Designing a minibinder against a Xanthomonas DUF2513 protein

The target is a DUF2513 domain-containing protein from Xanthomonas, and the sequence used here may be just one domain of it.

Target sequence: MKRDDDLIRTLLLNIEARHHGESLWGTDVSPIGANEATVGEHLRLLIDAGFIRGLSHSGIDTLHLVPGNFQIDGLKWEGHEFLNTIRSDEVWNKTKNKIKSIGGSVSTTIMAQVAAAISKSMLGLT

The site lies toward the target's C-terminal end, where helices and adjoining loops mix hydrophobic side chains with lysine, glutamine and serine. The binder has 68 residues and meets this surface with two helices.

Starting binder: SLARLGRILKSNNRRYDRIEAKLRAAGKKATPEIRALHKQAMKDLEKTFDALEKEVKRERAEEKKLNQ

Computed backbone of the complex, before any changes:
Amino acid sequence: MKRDDDLIRTLLLNIEARHHGESLWGTDVSPIGANEATVGEHLRLLIDAGFIRGLSHSGIDTLHLVPGNFQIDGLKWEGHEFLNTIRSDEVWNKTKNKIKSIGGSVSTTIMAQVAAAISKSMLGLT
Amino acid sequence: SLARLGRILKSNNRRYDRIEAKLRAAGKKATPEIRALHKQAMKDLEKTFDALEKEVKRERAEEKKLNQ
């Protein structure tokens, strides 16, 4: 499935805004109208990348990636760092454009490091 | 490989952060040496960007040859 990078940013924002020390469910952070399978796949990507703390409660995780089965316990350290970097629309748009211009797929963790570098490059020009 | 370049980019980001923290802590007393390290750290980030782009293009070209 093709990665939806804007969904990644939205999920991180929703988790940050809605996590107050209690566990969340994936439905608590799903954007309105988002496809359930797509949200589930992206929550898995974020857990695997080490950006969010969470797990799926389904008995066979690879068969049922739905938001209602995900328990989310907040952002991890690297998730906070990534979100803080891409909170800027300018940095985020430049990051997406850079990934597109690279012409291939890169991991979510590499995308996060590209975003961090773009943020620094923008400051260093001054 | 892309994985290796990703790790290098992460390392360069961390090094930039350390140098910027030193620059910020020094304030008006920042030496030319610290300022030069900051400039070099930025250059290293740019170089790693270029290497990443070349590696993605190399991998795509290799994939295309294998499909022939």

The structures and binding effects described here are computed predictions, not laboratory measurements. Each mutant is made from, and compared with, the baseline, meaning the best design so far. Mutations are always in the binder.

Problem: What does Gly6Lys do in the first helix?

Solution: Computed binding goes down sharply. Gly6 only grazes target Ile110 and Gln113, and with lysine there the binder has no reliable placement. A long, charged side chain may not fit where glycine lets the helix approach closely.

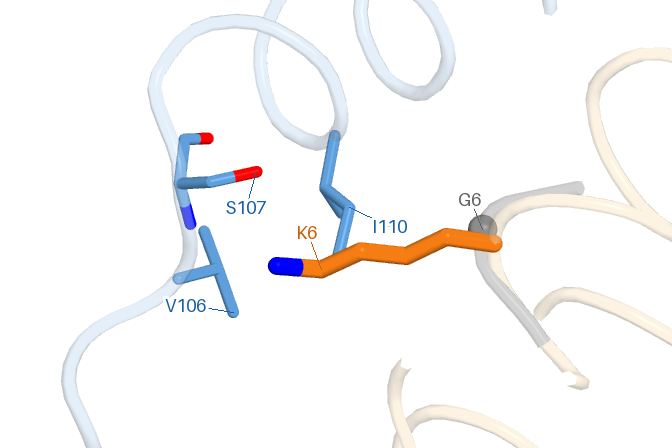
Gly6Lys overlaid on the baseline pose near target Val106, Ser107 and Ile110, with the old residue gray, the new one orange and target residues blue. In every panel, a dashed line is a polar contact in that particular model; the text follows the consensus of the predictions, so the two can differ.

Problem: How does Leu9Arg fare, one turn along?

Solution: Computed binding goes far down. Leu9 rests against target Gln113 and Val114, whereas the arginine mutant yields no trustworthy complex. A charged group is probably a poor partner for the nonpolar valine.

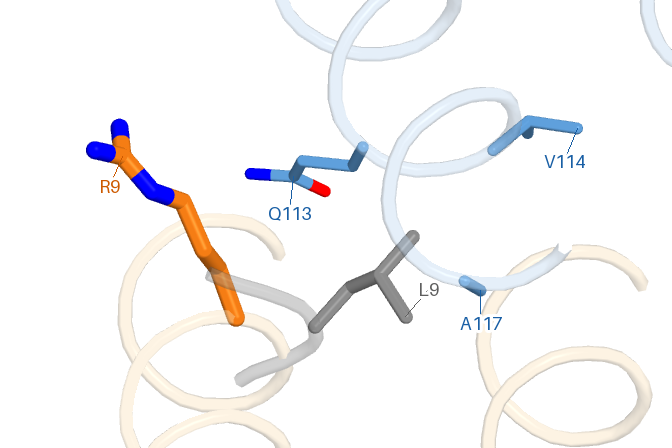
Leu9Arg beside target Gln113, Val114 and Ala117.

Problem: What happens when Gly6Val, Asn13Gln and Tyr16Asp come together?

Solution: Computed binding drops steeply, and the pose becomes uncertain. In the baseline, Gly6 brushes target Ile110, Asn13 hydrogen-bonds to target Gln113, and Tyr16 lies against target Lys120. The mutant adds bulk, lengthens an amide and trades a ring for a charge, and these effects cannot be separated.

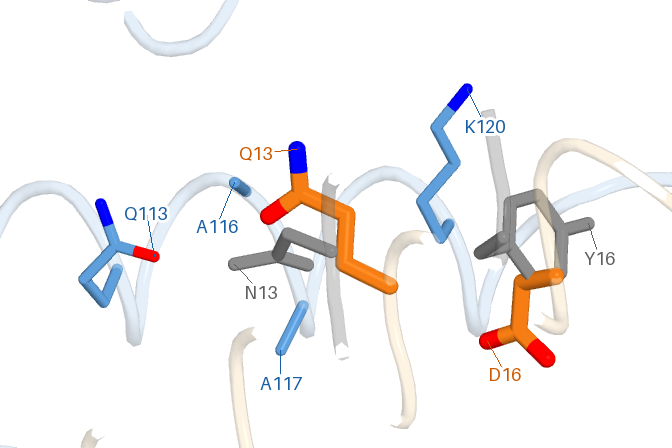
Asn13Gln and Tyr16Asp with target Gln113, Ala116, Ala117 and Lys120.

Problem: What about Asn13Ser alone?

Solution: There is a large fall in computed binding. Asn13 hydrogen-bonds to both the backbone and side chain of target Gln113 and touches target Ala116 and Lys120. The serine mutant cannot be placed with confidence. Its short hydroxyl probably cannot replace an amide that donates and accepts hydrogen bonds at just this reach.

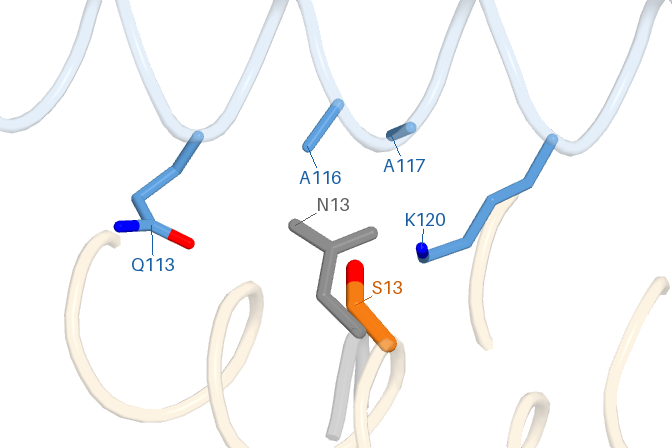
Asn13Ser with target Gln113, Ala116, Ala117 and Lys120.

Problem: What is the effect of Leu9Ser?

Solution: Computed binding goes down heavily, with no dependable pose. Serine offers little to replace leucine's packing against target Gln113 and Val114. Taken with the arginine result, this suggests that the position needs nonpolar bulk.

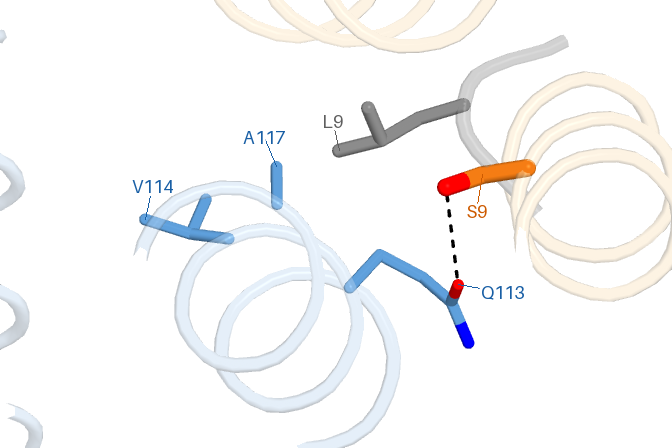
Leu9Ser next to target Gln113, Val114 and Ala117.

Problem: What does Lys28Gly do in the loop between the binder's helices?

Solution: Computed binding goes up, and this mutant becomes the baseline. Neither residue makes a lasting target contact, but the pose shifts. Binder Asn13 gains packing against target Ala117, Tyr16 against target Ser121, and Asp17 against target Lys120, while binder Glu53 loses its salt bridge to target Lys98. Glycine may allow a turn that seats the helices better.

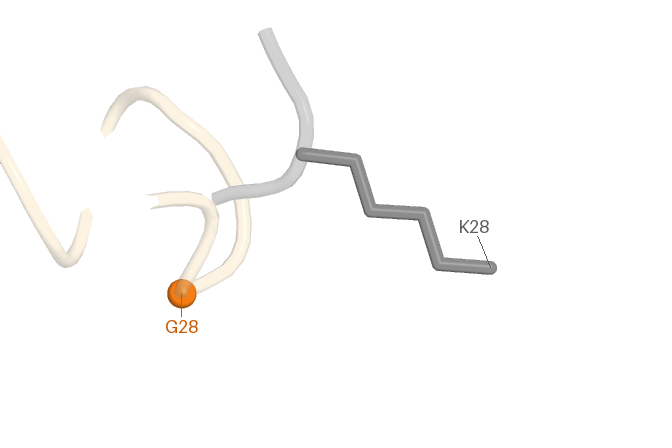
Lys28Gly, with the earlier binder overlaid on the mutant's pose and no target residue near enough to draw.

Problem: How does Asp17Gln compare with this baseline?

Solution: Computed binding goes a long way down. Asp17 lies against target Lys120 and forms a salt bridge with it, while neutral glutamine leaves the binder without a settled position. The charge pairing seems to matter, though the added length may also contribute.

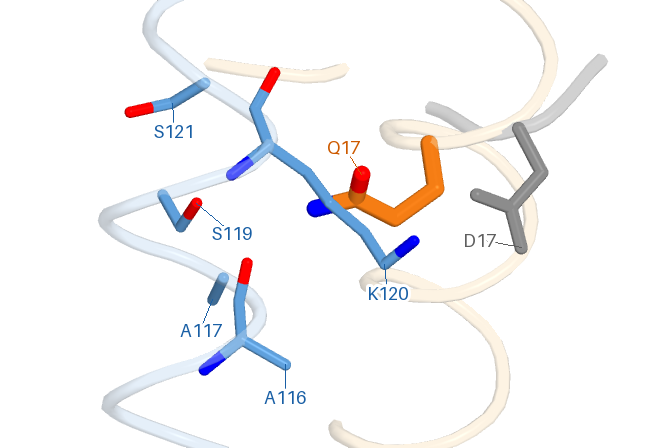
Asp17Gln overlaid on the baseline pose near target Ala117, Lys120 and Ser121.

Problem: What follows from Ile34Met, Leu52Asp and Arg60Ala in the second helix?

Solution: Computed binding falls sharply, and no reliable pose emerges. Before the change, Ile34 touches target Leu125, Leu52 touches target Ile102, and Arg60 hydrogen-bonds to the backbone of target Gly103. Placing aspartate against isoleucine is a plausible cost, but no mutation here is tested alone.

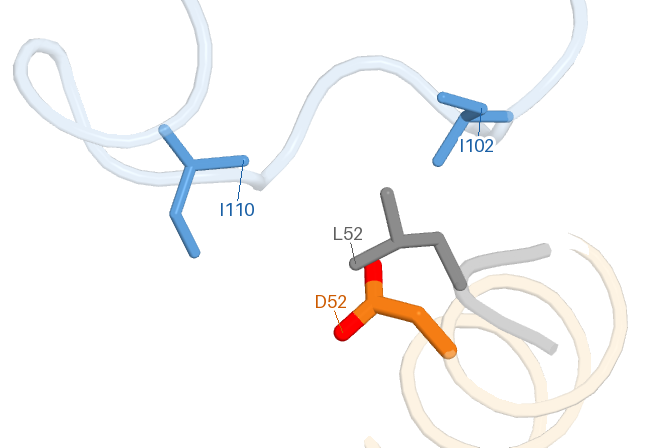
Leu52Asp overlaid on the baseline pose beside target Ile102 and Ile110.

Problem: How do Lys10Arg, Leu23Met and Phe49Ala fare together?

Solution: Computed binding goes down greatly, leaving the placement unresolved. In the baseline, Lys10 meets target Gln113, Leu23 meets target Leu125, and Phe49 covers target Lys98 and Val114. Removing the aromatic ring is the most drastic change and could leave a cavity, although the other mutations may share the blame.

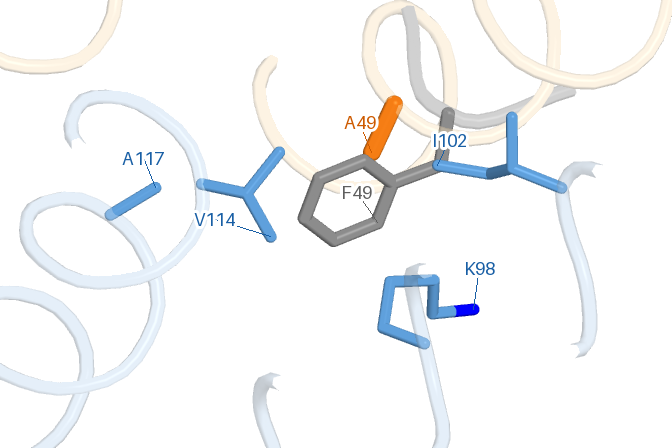
Phe49Ala overlaid on the baseline pose with target Lys98, Ile102, Val114 and Ala117.

Problem: What happens with Gly6Gln?

Solution: Computed binding goes down by a wide margin. Where glycine hardly reaches the target, glutamine hydrogen-bonds to target Thr109 and packs against target Ile110. However, binder Asn13 loses target Ala116 and its backbone bond to target Ala117, bonding to target Lys120 instead. Binder Met42 gains contact with that lysine, and Tyr16 leaves target Ser121. As with lysine at position 6, the added bulk may disturb how the helix sits.

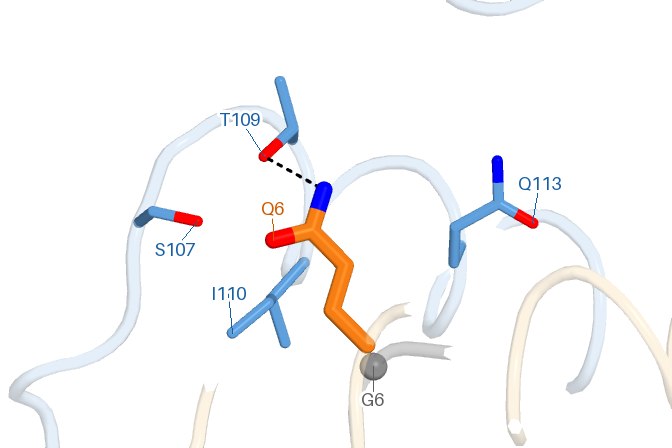
Gly6Gln with target Ser107, Thr109, Ile110 and Gln113.

Problem: What do Asn13Gln, Asp17Ala and Arg60His do in combination?

Solution: Computed binding takes a steep fall, with no credible pose. The mutations alter Asn13's bonds to the backbone of target Gln113 and Ala117, remove the charge facing target Lys120, and shorten the side chain that reaches target Gly103. The loss agrees with earlier results at positions 13 and 17, but cannot be assigned to either.

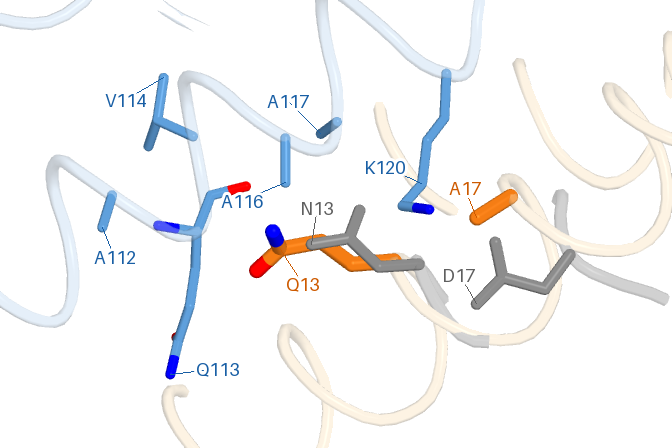
Asn13Gln and Asp17Ala overlaid on the baseline pose near target Gln113, Ala116, Ala117 and Lys120.

Problem: How does the aromatic substitution Ile19Phe fare?

Solution: Computed binding goes down sharply. Isoleucine touches target Leu123, whereas phenylalanine touches target Leu125. Binder Tyr16 gains a backbone bond to target Lys120 but leaves target Ser121. Binder Asp17 stops packing against that lysine, and binder Glu20 loses target Leu123. The ring may be too bulky to leave its neighbors undisturbed.

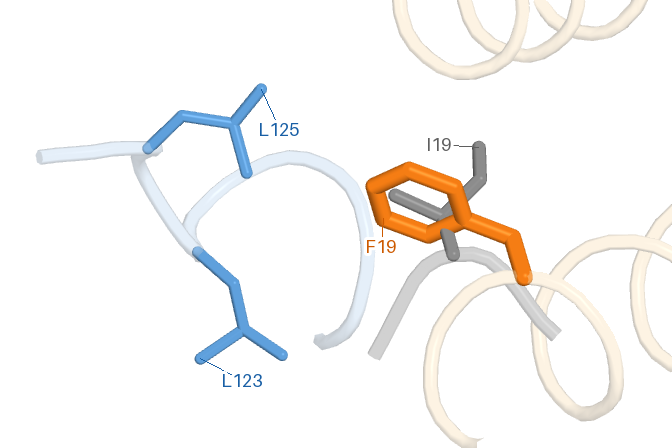
Ile19Phe with target Leu123 and Leu125.

Problem: How does the aromatic substitution Leu23Tyr fare?

Solution: Computed binding goes up, and Tyr23 joins Gly28 in the baseline. Both leucine and tyrosine lie against target Leu125. Elsewhere, binder Ile19 and His38 lose target Leu123, and binder Ile34 loses target Leu125. The broader ring may cover Leu125 better, but the contacts alone do not explain the gain.

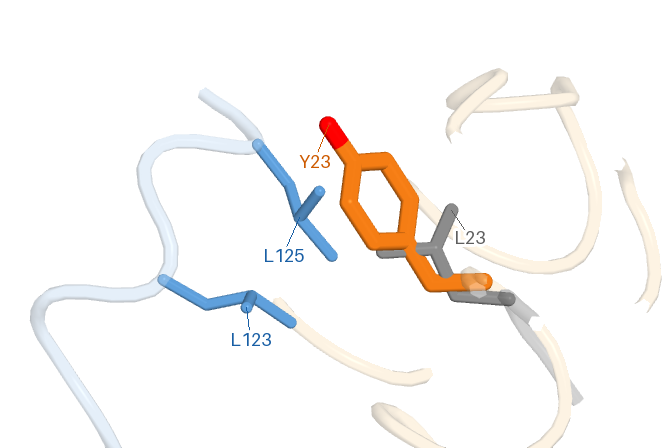
Leu23Tyr with target Leu123 and Leu125.

Problem: What is the effect of Tyr16Glu?

Solution: Computed binding stays about level, and the baseline keeps tyrosine. Glutamate preserves the packing against target Lys120, without forming a salt bridge, and gives up target Ser121. Binder Ala30 also loses target Leu125. An aromatic ring appears dispensable at position 16.

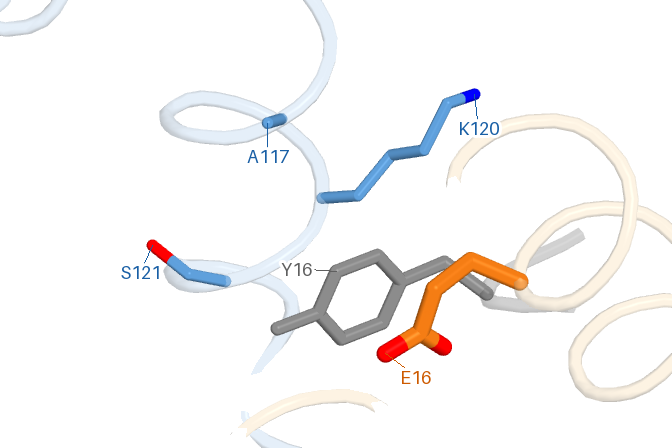
Tyr16Glu beside target Ala117, Lys120 and Ser121.

Problem: What does Val56Tyr do in the second helix?

Solution: Computed binding goes far down. Valine nestles against target Ile102 and Gly103, while tyrosine keeps only Ile102. On the other helix, binder Lys10 loses its packing against target Gln113, and Asn13 loses its bond to that side chain. The large ring may lever the binder out of position.

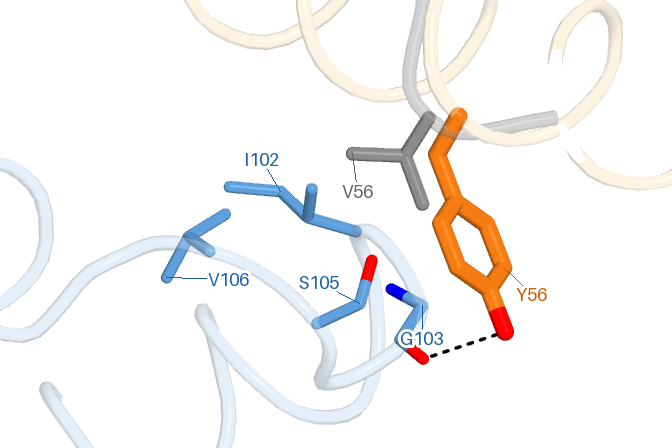
Val56Tyr with target Ile102, Gly103, Ser105 and Val106.

Problem: What happens with Leu9Gln?

Solution: Computed binding goes down substantially. Glutamine still touches target Gln113 but loses leucine's contact with target Val114. Since large, small and similarly sized polar replacements all fare poorly, hydrophobic packing on that valine is the likely requirement.

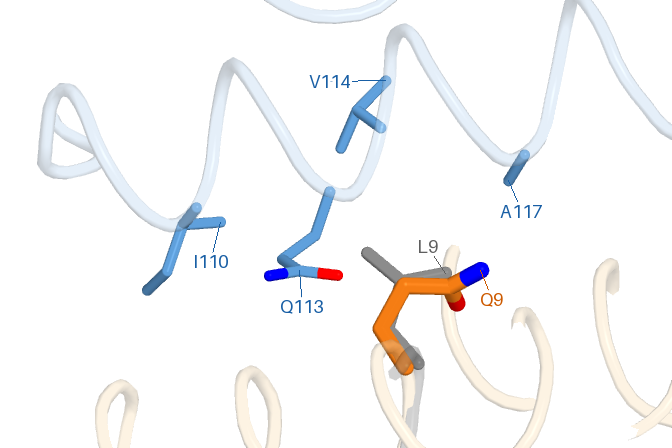
Leu9Gln near target Ile110, Gln113, Val114 and Ala117.

Problem: What do Tyr16Leu, Glu20Ile and Met42Gln do together?

Solution: Computed binding goes up, and all three are carried forward. Leu16 packs against target Ala117 and Lys120, where tyrosine met Lys120 and Ser121. Glu20 only skimmed target Leu123, but Ile20 lies against target Lys120. Met42 made glancing contact with target Ser121 and Thr126, whereas Gln42 hydrogen-bonds to the Ser121 backbone. Binder Asn13 trades packing on target Lys120 for a hydrogen bond, binder His38 gains target Ser121, and binder Glu46 forms a salt bridge with target Lys98. Covering the hydrocarbon stem of Lys120 and pairing with an exposed backbone group are both plausible benefits, but no single mutation can take the credit.

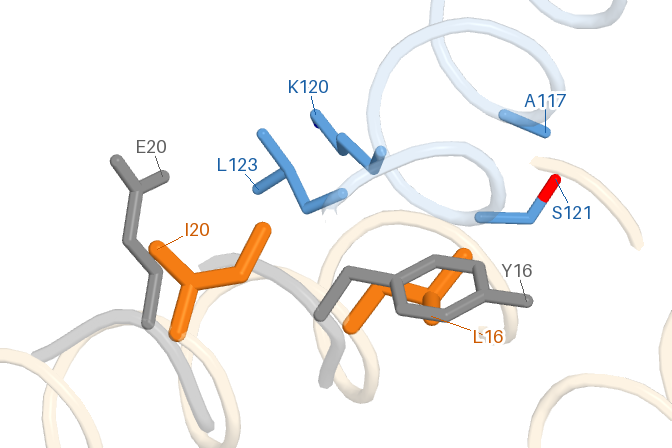
Tyr16Leu and Glu20Ile with target Ala117, Lys120, Ser121 and Leu123.

This last mutant is the best design overall, carrying Tyr16Leu, Glu20Ile, Leu23Tyr, Lys28Gly and Met42Gln. Its computed binding is far above that of the starting binder, and its interface is predicted with confidence.

Final binder: SLARLGRILKSNNRRLDRIIAKYRAAGGKATPEIRALHKQAQKDLEKTFDALEKEVKRERAEEKKLNQ

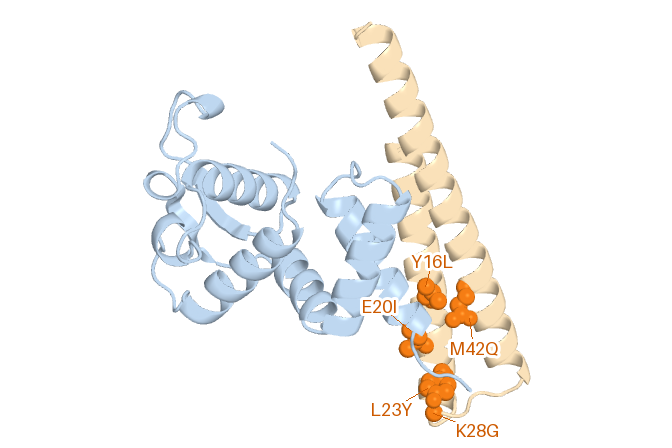
The whole final complex, with the target pale blue, the binder pale orange and side chains that differ from the start as orange spheres.

The predictions favor a binder that fits closely along the target helix running through Gln113 to Ser121. The best-supported needs are hydrophobic Leu9 against target Val114, the short amide of Asn13 bonding to target Gln113 and Ala117, and acidic Asp17 paired with target Lys120. They also favor Tyr23 against target Leu125 and glycine at loop position 28. Nonpolar Leu16 and Ile20 around target Lys120, with polar Gln42 at the target Ser121 backbone, are favored as a set.

On the second helix, the predictions favor compact Val56 beside target Ile102 and Gly103. Aromatic Phe49 over target Lys98, Val114 and Ile118, and nonpolar Leu52 against target Ile102, also look worth keeping, though they are changed only in combinations. The predictions disfavor replacing Gly6 with something larger, putting polar residues at position 9, resizing Asn13, neutralizing Asp17, and introducing large rings at positions 19 or 56.